# Editing a nanobody against a bacterial iron-sulfur cluster assembly accessory protein

The target is an iron-sulfur cluster assembly accessory protein from bacteria, and the binder is a nanobody.

Target sequence: MNITLTDDAATRLRTLLENEGEDACIRIRETKIGAACKARIVLVLSIDEREDEDVEEEAGALPFVINSDLVDQYGEAFSVSLDGMKVPVVVAEG

Starting nanobody: QVQLQESGGGLVQAGGSLRLSCAASGNTSRIFAVGWYRQAPGKERELVASITSYGITKYADSVKGRFTISRDNAKNTVYLQMNSLKPEDTAVYYCAATLDFTSPLLLGNEEVYSYWGQGTQVTVSS

Backbone model:
């Protein structure tokens, strides 16, 4: 797995993890956005803990995890940055 | 991982005020955003207000200027202060939380929220 992480996103994510225990990770997961027939699946980030089926990668000294099924679906390359409202976001590159 | 419990509902006369509380327990430091939703009989559930861990708030047009969402991180509680209540505000009010880092513009989508309280009834009599 390969995480491309911008400096500002790394700083924000480190700050979010400061109040967490050493078991906390940054999780990539799918979620559904939109209503009814216009719903779409997107990737999002959250704070979580490791699970047995996870693939793990360190980037910017931060632990990232993703379920191995999602790597099979989206590939191994992901970009992590901040959006215009400074929310951490993730996009599959591959 | 996160449990939410609403309180503060009840019966109030039009023009009155109530403060709802959403107490969170479990992995509360991981909550990115909390939303208050309401559902009146025969209607779809709608977003009332949301607040992010960054303090960014959003309100439904029908409640702007009357309702205020806030949080107390020390108590792991999010509040909805409801002023100038109208009979149209009568509904079951739910708090909901997401751990997903989500743009405030998207927090109106119910499916973003993984954790929901059981709801508290607010009844505004004329």
């Amino acid at each position: 797995m390969n995480i491309t992480l911008t400096d500002d996103a790394a700083t924000r994510l480190r700050t979010l993890l400061e109040n967490e225990g050493e078991d906390a990770c940054i999780r990539i997961r799918e979620t559904k956005i939109g209503a009814a027939c216009k719903a779409r699946i997107v990737l999002v980030l959250s704070i979580d803990e490791r699970e047995d089926e996870d693939v793990e990668e360190e980037a910017g000294a931060l632990p990232f995890v993703i379920n191995s099924d999602l790597v099979d679906q989206y590939g191994e390359a992901f970009s992590v940055s901040l959006d215009g409202m400074k929310v951490p976001v993730v996009v599959a590159e591959g | 991982q996160v449990q939410l419990q609403e309180s503060g509902g009840g019966l109030v006369q039009a023009g009155g005020s109530l403060r709802l509380s959403c107490a969170a327990s479990g992995n509360t430091s991981r909550i990115f955003a909390v939303g208050w939703y309401r559902q009146a009989p025969g209607k779809e559930r709608e977003l009332v207000a949301s607040i992010t861990s960054y303090g960014i708030t959003k309100y439904a047009d029908s409640v702007k200027g009357r309702f205020t969402i806030s949080r107390d991180n020390a108590k792991n509680t999010v509040y909805l202060q409801m002023n100038s209540l109208k009979p149209e505000d009568t509904a079951v009010y739910y708090c909901a939380a997401t751990l997903d880092f989500t743009s405030p513009l998207l927090l109106g989508n119910e499916e973003v929220y993984s954790y929901w309280g059981q709801g508290t009834q607010v009844t505004v009599s004329s």

Nothing here was tested in the laboratory: the structures, and every effect on binding, are a model's predictions. Residues are numbered sequentially along each chain.

## 1. L106I and N109P

Both edits fell in CDR3 of the starting design, the first reference. L106 packed against the target's I33, and the side chain of N109 hydrogen-bonded to the backbone of the target's G34.

With L106I and N109P installed, the nanobody was predicted to be an inferior binder, so the reference stood. I106 kept the contact with I33, and P109 rested against I33 and G34. Proline's side chain cannot hydrogen-bond, so the lost bond to G34 may explain the drop, though L106I was not tested apart from it.

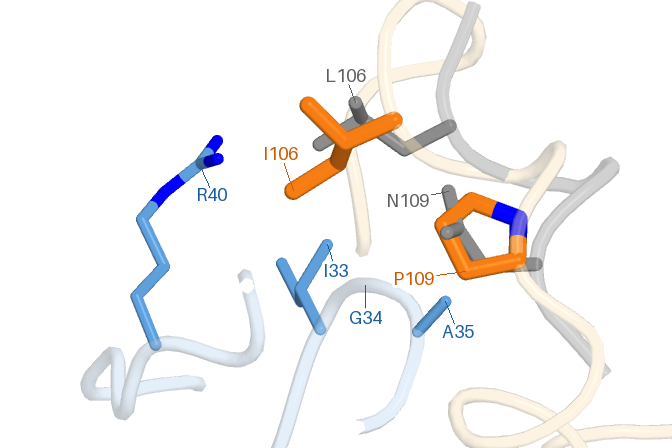
Close-up of L106I and N109P near the target's I33, G34, A35 and R40, with the old side chains gray, the new ones orange and the target's residues blue. These views use one predicted model apiece and draw its polar contacts as dashes; some don't hold up in repeat predictions, and the text doesn't count them.

## 2. F101I and V112F

F101, in CDR3, sat among the target's L13, L16, L45, S46, I47 and P88, and its backbone hydrogen-bonded to that of L45. V112, late in the same loop, only grazed K32 and I33.

Carrying F101I and V112F, the nanobody was, in relation to the reference, predicted to be heavily impaired in binding, and the edits were dropped. The model gave no trustworthy placement for the variant, so its new contacts cannot be read. Isoleucine is smaller than phenylalanine and has no ring, so it probably filled the greasy site at 101 less well; the part played by V112F is unknown.

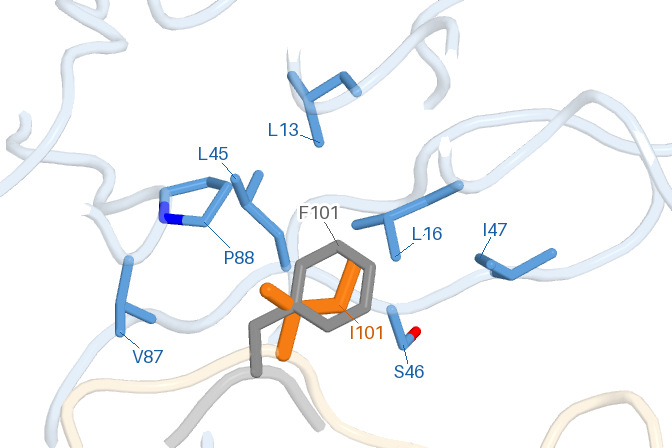
Close-up of F101I, with the target's L13, L16, L45, S46, I47, V87 and P88.

## 3. D100N and F101I

Here F101I returned beside a different partner. D100, its neighbor in CDR3, formed a salt bridge with the target's R29 and packed against V44.

Together, D100N and F101I were expected to lower affinity for the target by a wide margin, and the reference did not change. Again the modelled pose was too uncertain to interpret. Asparagine carries no charge and cannot keep a salt bridge with R29, while isoleucine again replaced the ring at 101. Either change could have contributed.

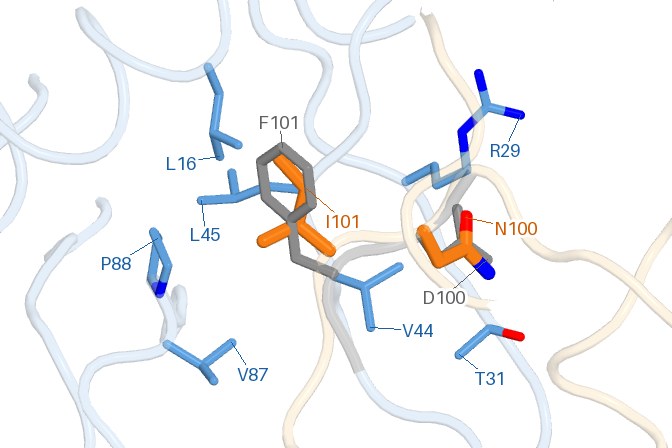
Close-up of D100N and F101I, with the target's L16, R29, T31, V44, L45, V87 and P88.

## 4. Y54E and F101G

Y54, in CDR2, packed against the target's R12 and V87, hydrogen-bonded to R12, and used its side chain to hydrogen-bond to the backbone of K86. F101 still had the contacts described above.

Per the model, Y54E and F101G probably lowered affinity for the target, and severely; neither was kept. The variant had no dependable pose. Glycine has no side chain to offer the hydrophobic residues around 101, which is the likeliest reason. Glutamate could in principle attract R12, but it lacks tyrosine's ring, and its own effect was not isolated.

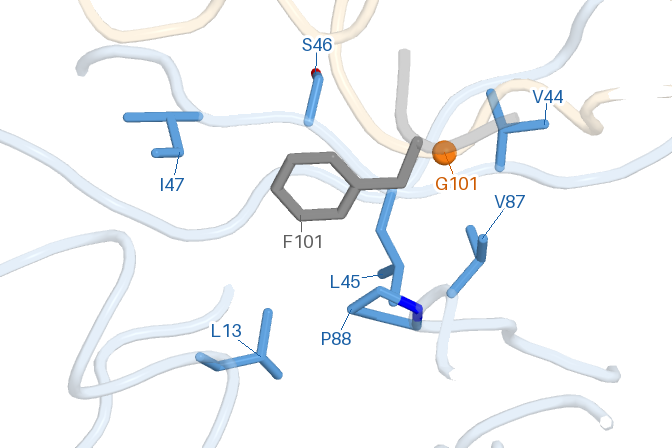
Close-up of F101G, the variant laid onto the earlier design's pose, with the target's L13, V44, L45, S46, I47, V87 and P88.

## 5. D100L and L105P

This variant changed D100, with its salt bridge to R29 and its packing on V44, and L105, which lightly touched the target's M85. Both lie in CDR3.

Flag on D100L with L105P: a possible affinity gain, by the model's estimate. The pair was carried forward as the new reference. L100 packed against R29, T31 and V44, while P105 touched M85 as lightly as before. Elsewhere, F32 reached L16, S103 hydrogen-bonded to D83, and Y54 exchanged its hydrogen bond to R12 for one to the backbone of V87. Leucine's nonpolar side chain probably suits V44 better than a charged one, even at the price of the salt bridge, although L105P may have helped.

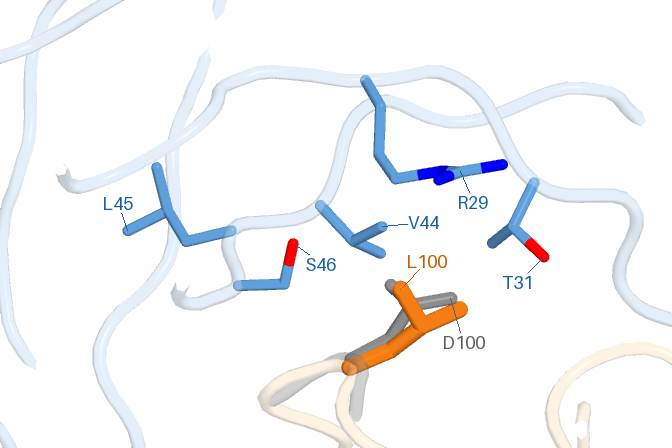
Close-up of D100L, with the target's R29, T31, V44, L45 and S46.

## 6. V112L and S114D

Both edits lay at the end of CDR3. V112 skimmed the target's T31 and I33, and S114 had no lasting contact with the target.

With V112L and S114D installed, the nanobody was predicted to be an inferior binder, and the reference was retained. L112 did pack against I33, and R30 picked up a contact with E49, but Y54 lost its hydrogen bond to the backbone of V87. D114 still made no steady contact. That lost bond may have outweighed the added packing; the contacts do not settle it.

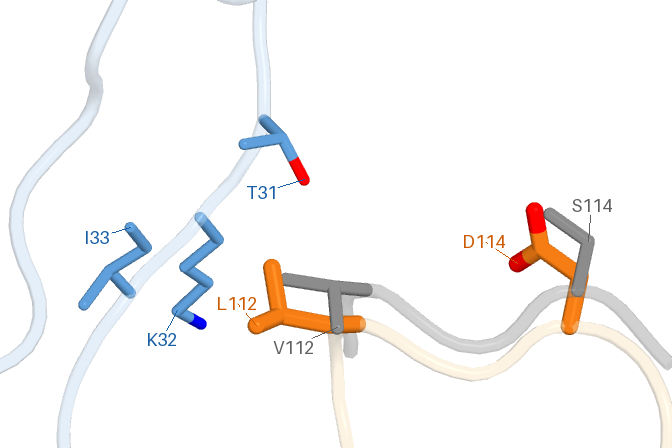
Close-up of V112L and S114D, with the target's T31, K32 and I33.

## 7. F101W and P104L

F101 still occupied its hydrophobic site, and P104, also in CDR3, packed against the target's M85.

Carrying F101W and P104L, the nanobody was, in relation to the reference, predicted to be impaired in binding, and both edits were set aside. W101 preserved every contact of F101, including the backbone hydrogen bond with L45. L104, however, had no steady contact with the target. S29 lost its hydrogen bond to E20, F32 its packing on L16, and Y54 its bond to the backbone of V87, though Y54 regained one to R12. The cost may therefore lie in these surrounding losses, but tryptophan's greater bulk cannot be ruled out as their source.

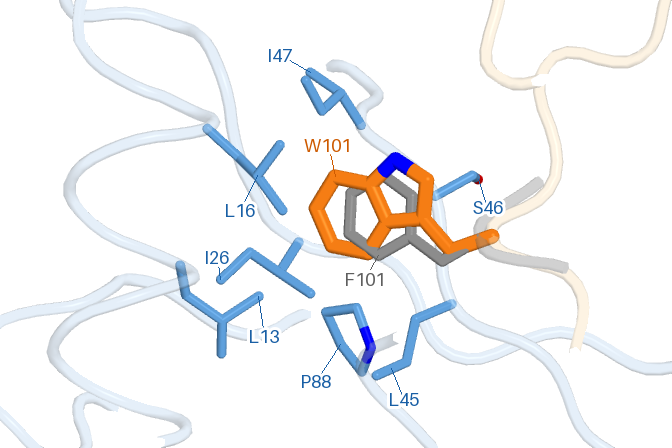
Close-up of F101W, with the target's L13, L16, I26, L45, S46, I47 and P88.

## 8. K58N and Y113N

K58, in CDR2, and Y113, in CDR3, both lacked a steady contact with the target.

The combination of K58N and Y113N was expected to raise affinity for the target, and it became the new reference. N58 now packed against M85, whereas N113 remained without lasting contact. S103 also packed against M85, and L106 against V42, while S29 lost its hydrogen bond to E20 and Y54 its bond to the backbone of V87. Asparagine is smaller than lysine and uncharged, which may make it easier to place beside a nonpolar methionine. Any contribution from Y113N is not visible in the contacts.

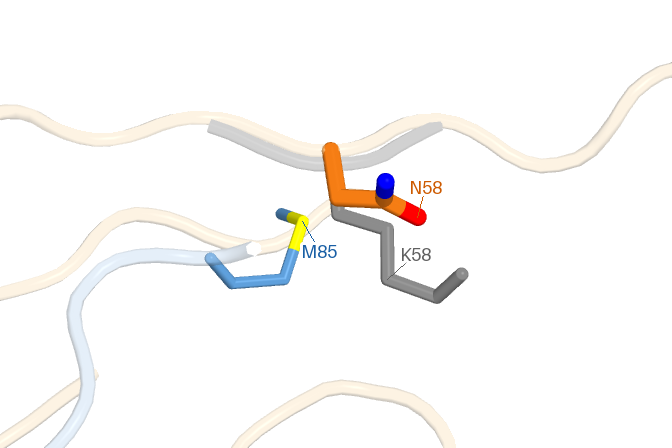
Close-up of K58N, the old binder laid onto the new pose, with the target's M85.

## 9. I56H and T102N

I56, in CDR2, packed against the target's M85. T102, in CDR3, made only slight contact with V87.

Per the model, I56H and T102N probably lowered affinity for the target, by a large amount, and the reference was unchanged. H56 scarcely met M85, and N102 touched V87 no more than T102 had. Y54 lost its packing on L16 and L106 its packing on V42, though S29 regained a hydrogen bond to E20. Histidine is more polar than isoleucine, so it is probably a poorer partner for M85.

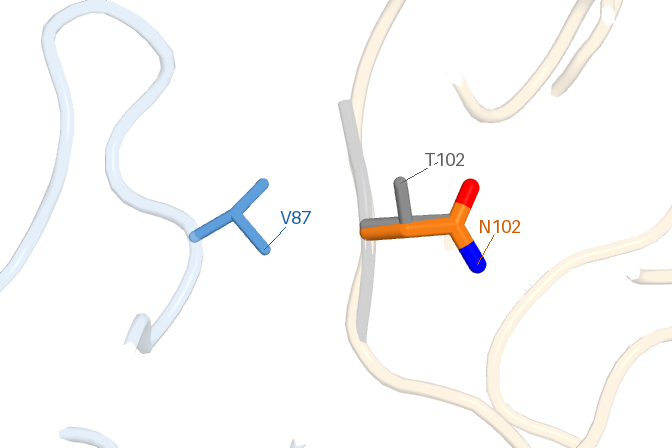
Close-up of T102N, with the target's V87.

## 10. L100G and T102P

L100, introduced earlier, packed against the target's T31 and V44 in the current reference. T102 still made its slight contact with V87.

Flag on L100G with T102P: a possible affinity loss, and a large one in the model's view. Neither edit was adopted. No reliable pose emerged for the variant. Glycine removes the whole leucine side chain, so it probably gave up the packing at 100, but proline can also restrict a loop's backbone, and the two effects cannot be separated.

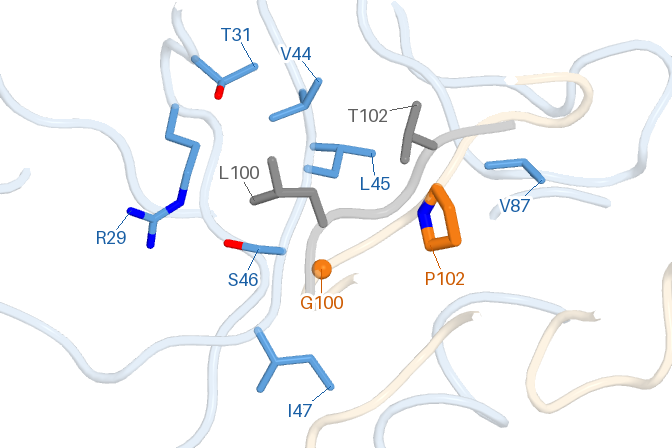
Close-up of L100G and T102P, the variant laid onto the earlier design's pose, with the target's R29, T31, V44, L45, S46, I47 and V87.

## 11. F32M and T57G

F32, in CDR1, packed against the target's L16 and V87. T57, in CDR2, had no steady contact.

With F32M and T57G installed, the nanobody was predicted to be a far inferior binder, and the reference held. M32 merely brushed I47, and G57 made no lasting contact. Y54 gained packing on V87, but L106 lost V42. Methionine is hydrophobic but has no aromatic ring, and here it did not replace phenylalanine's packing. That is the likelier cause, though T57G could have disturbed its loop.

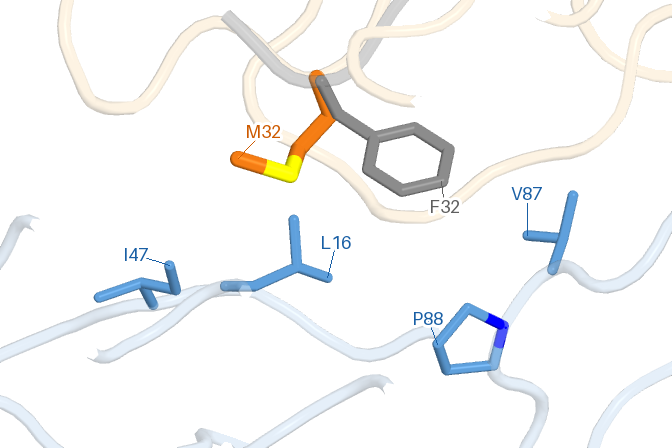
Close-up of F32M, with the target's L16, I47, V87 and P88.

## 12. I56V and F101T

I56 packed against the target's M85, and F101 held its usual place among L13, L16, L45, S46, I47 and P88.

Carrying I56V and F101T, the nanobody was, in relation to the reference, predicted to be severely impaired in binding, and it was not taken up. The model could not place it with confidence. Threonine is small and partly polar, so it probably fills this hydrophobic site poorly. I56V is a milder change, but its share of the loss is unknown.

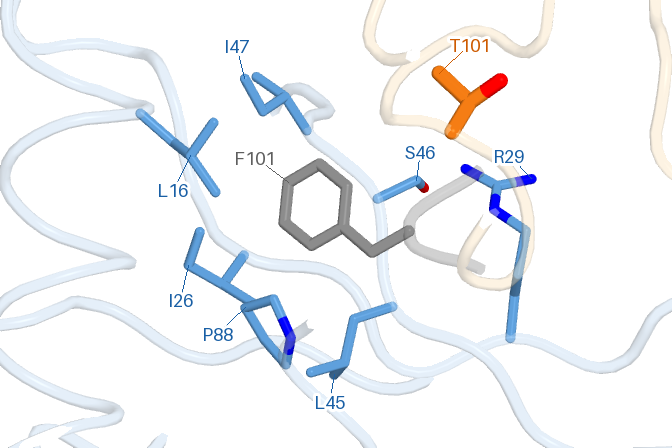
Close-up of F101T, the variant laid onto the earlier design's pose, with the target's L16, I26, R29, L45, S46, I47 and P88.

## 13. F101G and S103F

F101 was changed once more, this time with S103, which hydrogen-bonded to the target's D83 and packed against M85 and V87.

F101G and S103F together were expected to lower affinity for the target greatly, so the reference stayed in place. Once more there was no pose worth interpreting. Glycine leaves the site at 101 without a side chain, and phenylalanine's side chain cannot hydrogen-bond to D83 as serine's can. Both probably hurt, in proportions that this variant cannot show.

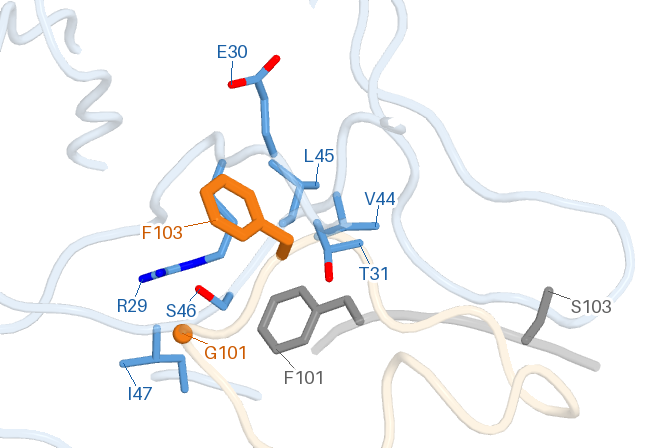
Close-up of F101G and S103F, the variant laid onto the earlier design's pose, with the target's R29, E30, T31, V44, L45, S46 and I47.

## 14. L100D and L106I

L100 packed against the target's T31 and V44, and L106 against V42. L100D restored the residue of the starting design.

Per the model, L100D and L106I probably lowered affinity for the target, again by a wide margin, and the reference was kept. D100 recovered its salt bridge with R29 and still packed against V44, but lost T31. I106 had no steady contact, and I56 came away from M85. The salt bridge evidently did not make up for the lost packing, though L106I may share the blame.

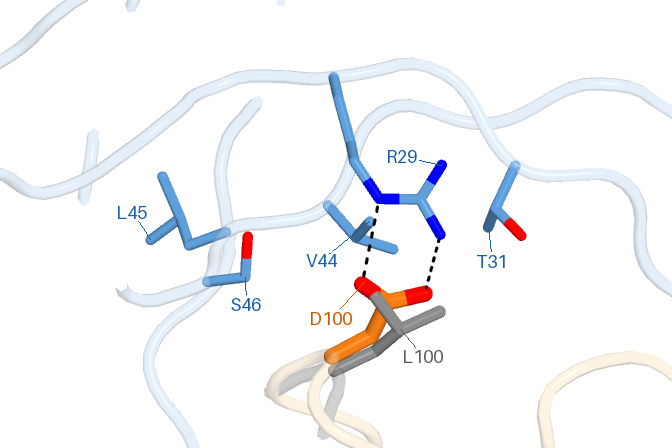
Close-up of L100D, with the target's R29, T31, V44, L45 and S46.

## 15. V112L and S114D

This pair had been tried before, but the reference now also carried K58N and Y113N. V112 grazed the target's I33, and S114 made no steady contact.

Flag on V112L with S114D: a possible affinity gain, as modelled. Both edits were carried forward into a new reference. L112 packed against T31 and I33, P105 packed against M85, and D114 stayed clear of the target. S103 lost its packing on M85 and V87, and L106 lost V42. Leucine's larger nonpolar side chain probably covers I33 better than valine's. Why the pair fared differently this time is not clear from the contacts; the changed background is the only difference.

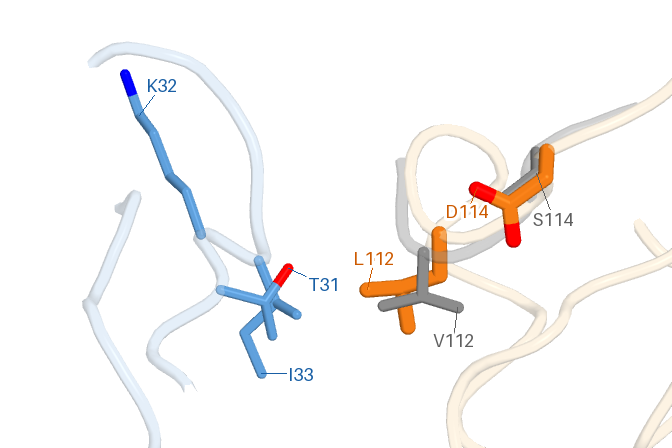
Close-up of V112L and S114D, with the target's T31, K32 and I33.

## 16. P104Y and E111Y

P104 packed against the target's M85, and the side chain of E111 hydrogen-bonded to the backbone of G34. Both belong to CDR3.

With P104Y and E111Y installed, the nanobody was predicted to be a much inferior binder, and the reference survived. Y104 packed against I33 and V42 and hydrogen-bonded to R40, while Y111 packed against G34 without E111's hydrogen bond. P105 lost M85. The new contacts apparently did not repay the lost ones, but the two edits cannot be judged separately.

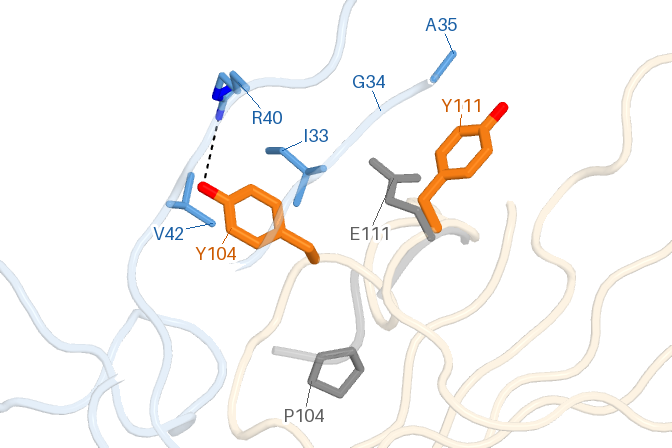
Close-up of P104Y and E111Y, the old binder laid onto the new pose, with the target's I33, G34, A35, R40 and V42.

## The final design

The best design overall was the variant from section 15, which carries D100L, L105P, K58N, Y113N, V112L and S114D. It was predicted to bind far better than the starting nanobody.

Final nanobody: QVQLQESGGGLVQAGGSLRLSCAASGNTSRIFAVGWYRQAPGKERELVASITSYGITNYADSVKGRFTISRDNAKNTVYLQMNSLKPEDTAVYYCAATLLFTSPPLLGNEELNDYWGQGTQVTVSS

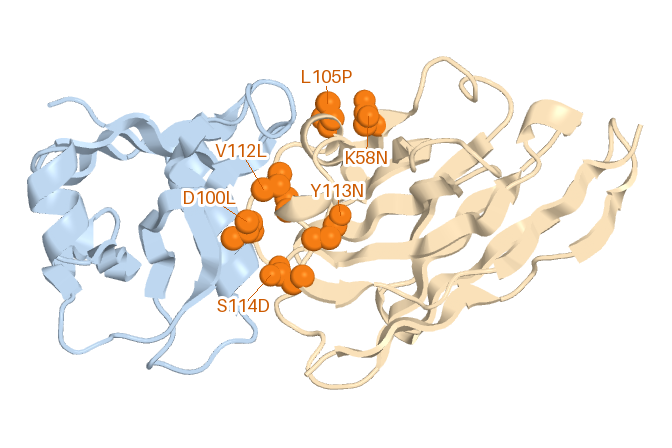
The whole final complex, with the target pale blue, the binder pale orange, and the side chains that differ from the start shown as orange spheres.

## What this target wants from a binder

The predictions favor a hydrophobic CDR3 centered on F101, which sits among the target's L13, L16, L45, S46, I47 and P88. Isoleucine, threonine and glycine there all accompanied large predicted losses. Tryptophan kept the contacts yet still came with a smaller loss. Every one of these edits had a partner, but the pattern supports keeping phenylalanine.

At 100, a medium-sized nonpolar side chain looks best. Leucine packs against T31 and V44, and the variants with aspartate, asparagine or glycine there all trailed the leucine designs. A salt bridge to R29 is not, by itself, a good reason to put a charge at this position. Leucine at 112 adds cover over T31 and I33, but its benefit appeared only in the later background.

Around M85, the predictions favor I56, P104 and P105, with N58 a plausible helper. Histidine at 56, and leucine or tyrosine at 104, lost steady contact with that methionine. Nearby, F32 and Y54 supply aromatic packing against L16, with V87 beside F32 and R12 beside Y54; replacing either ring went with a large predicted loss, though never in isolation.

Polar groups seem most useful at the edges. R30 pairs with the acidic E20 and E49, S103 hydrogen-bonds to D83, and E111 hydrogen-bonds to the backbone of G34. R30 was never varied, so its importance is inferred from its contacts alone.

What to avoid, then, is shrinking or adding polarity to the hydrophobic center, and trading an established edge contact for a bulkier side chain. It is also worth retesting an edit when its surroundings change, as V112L with S114D showed.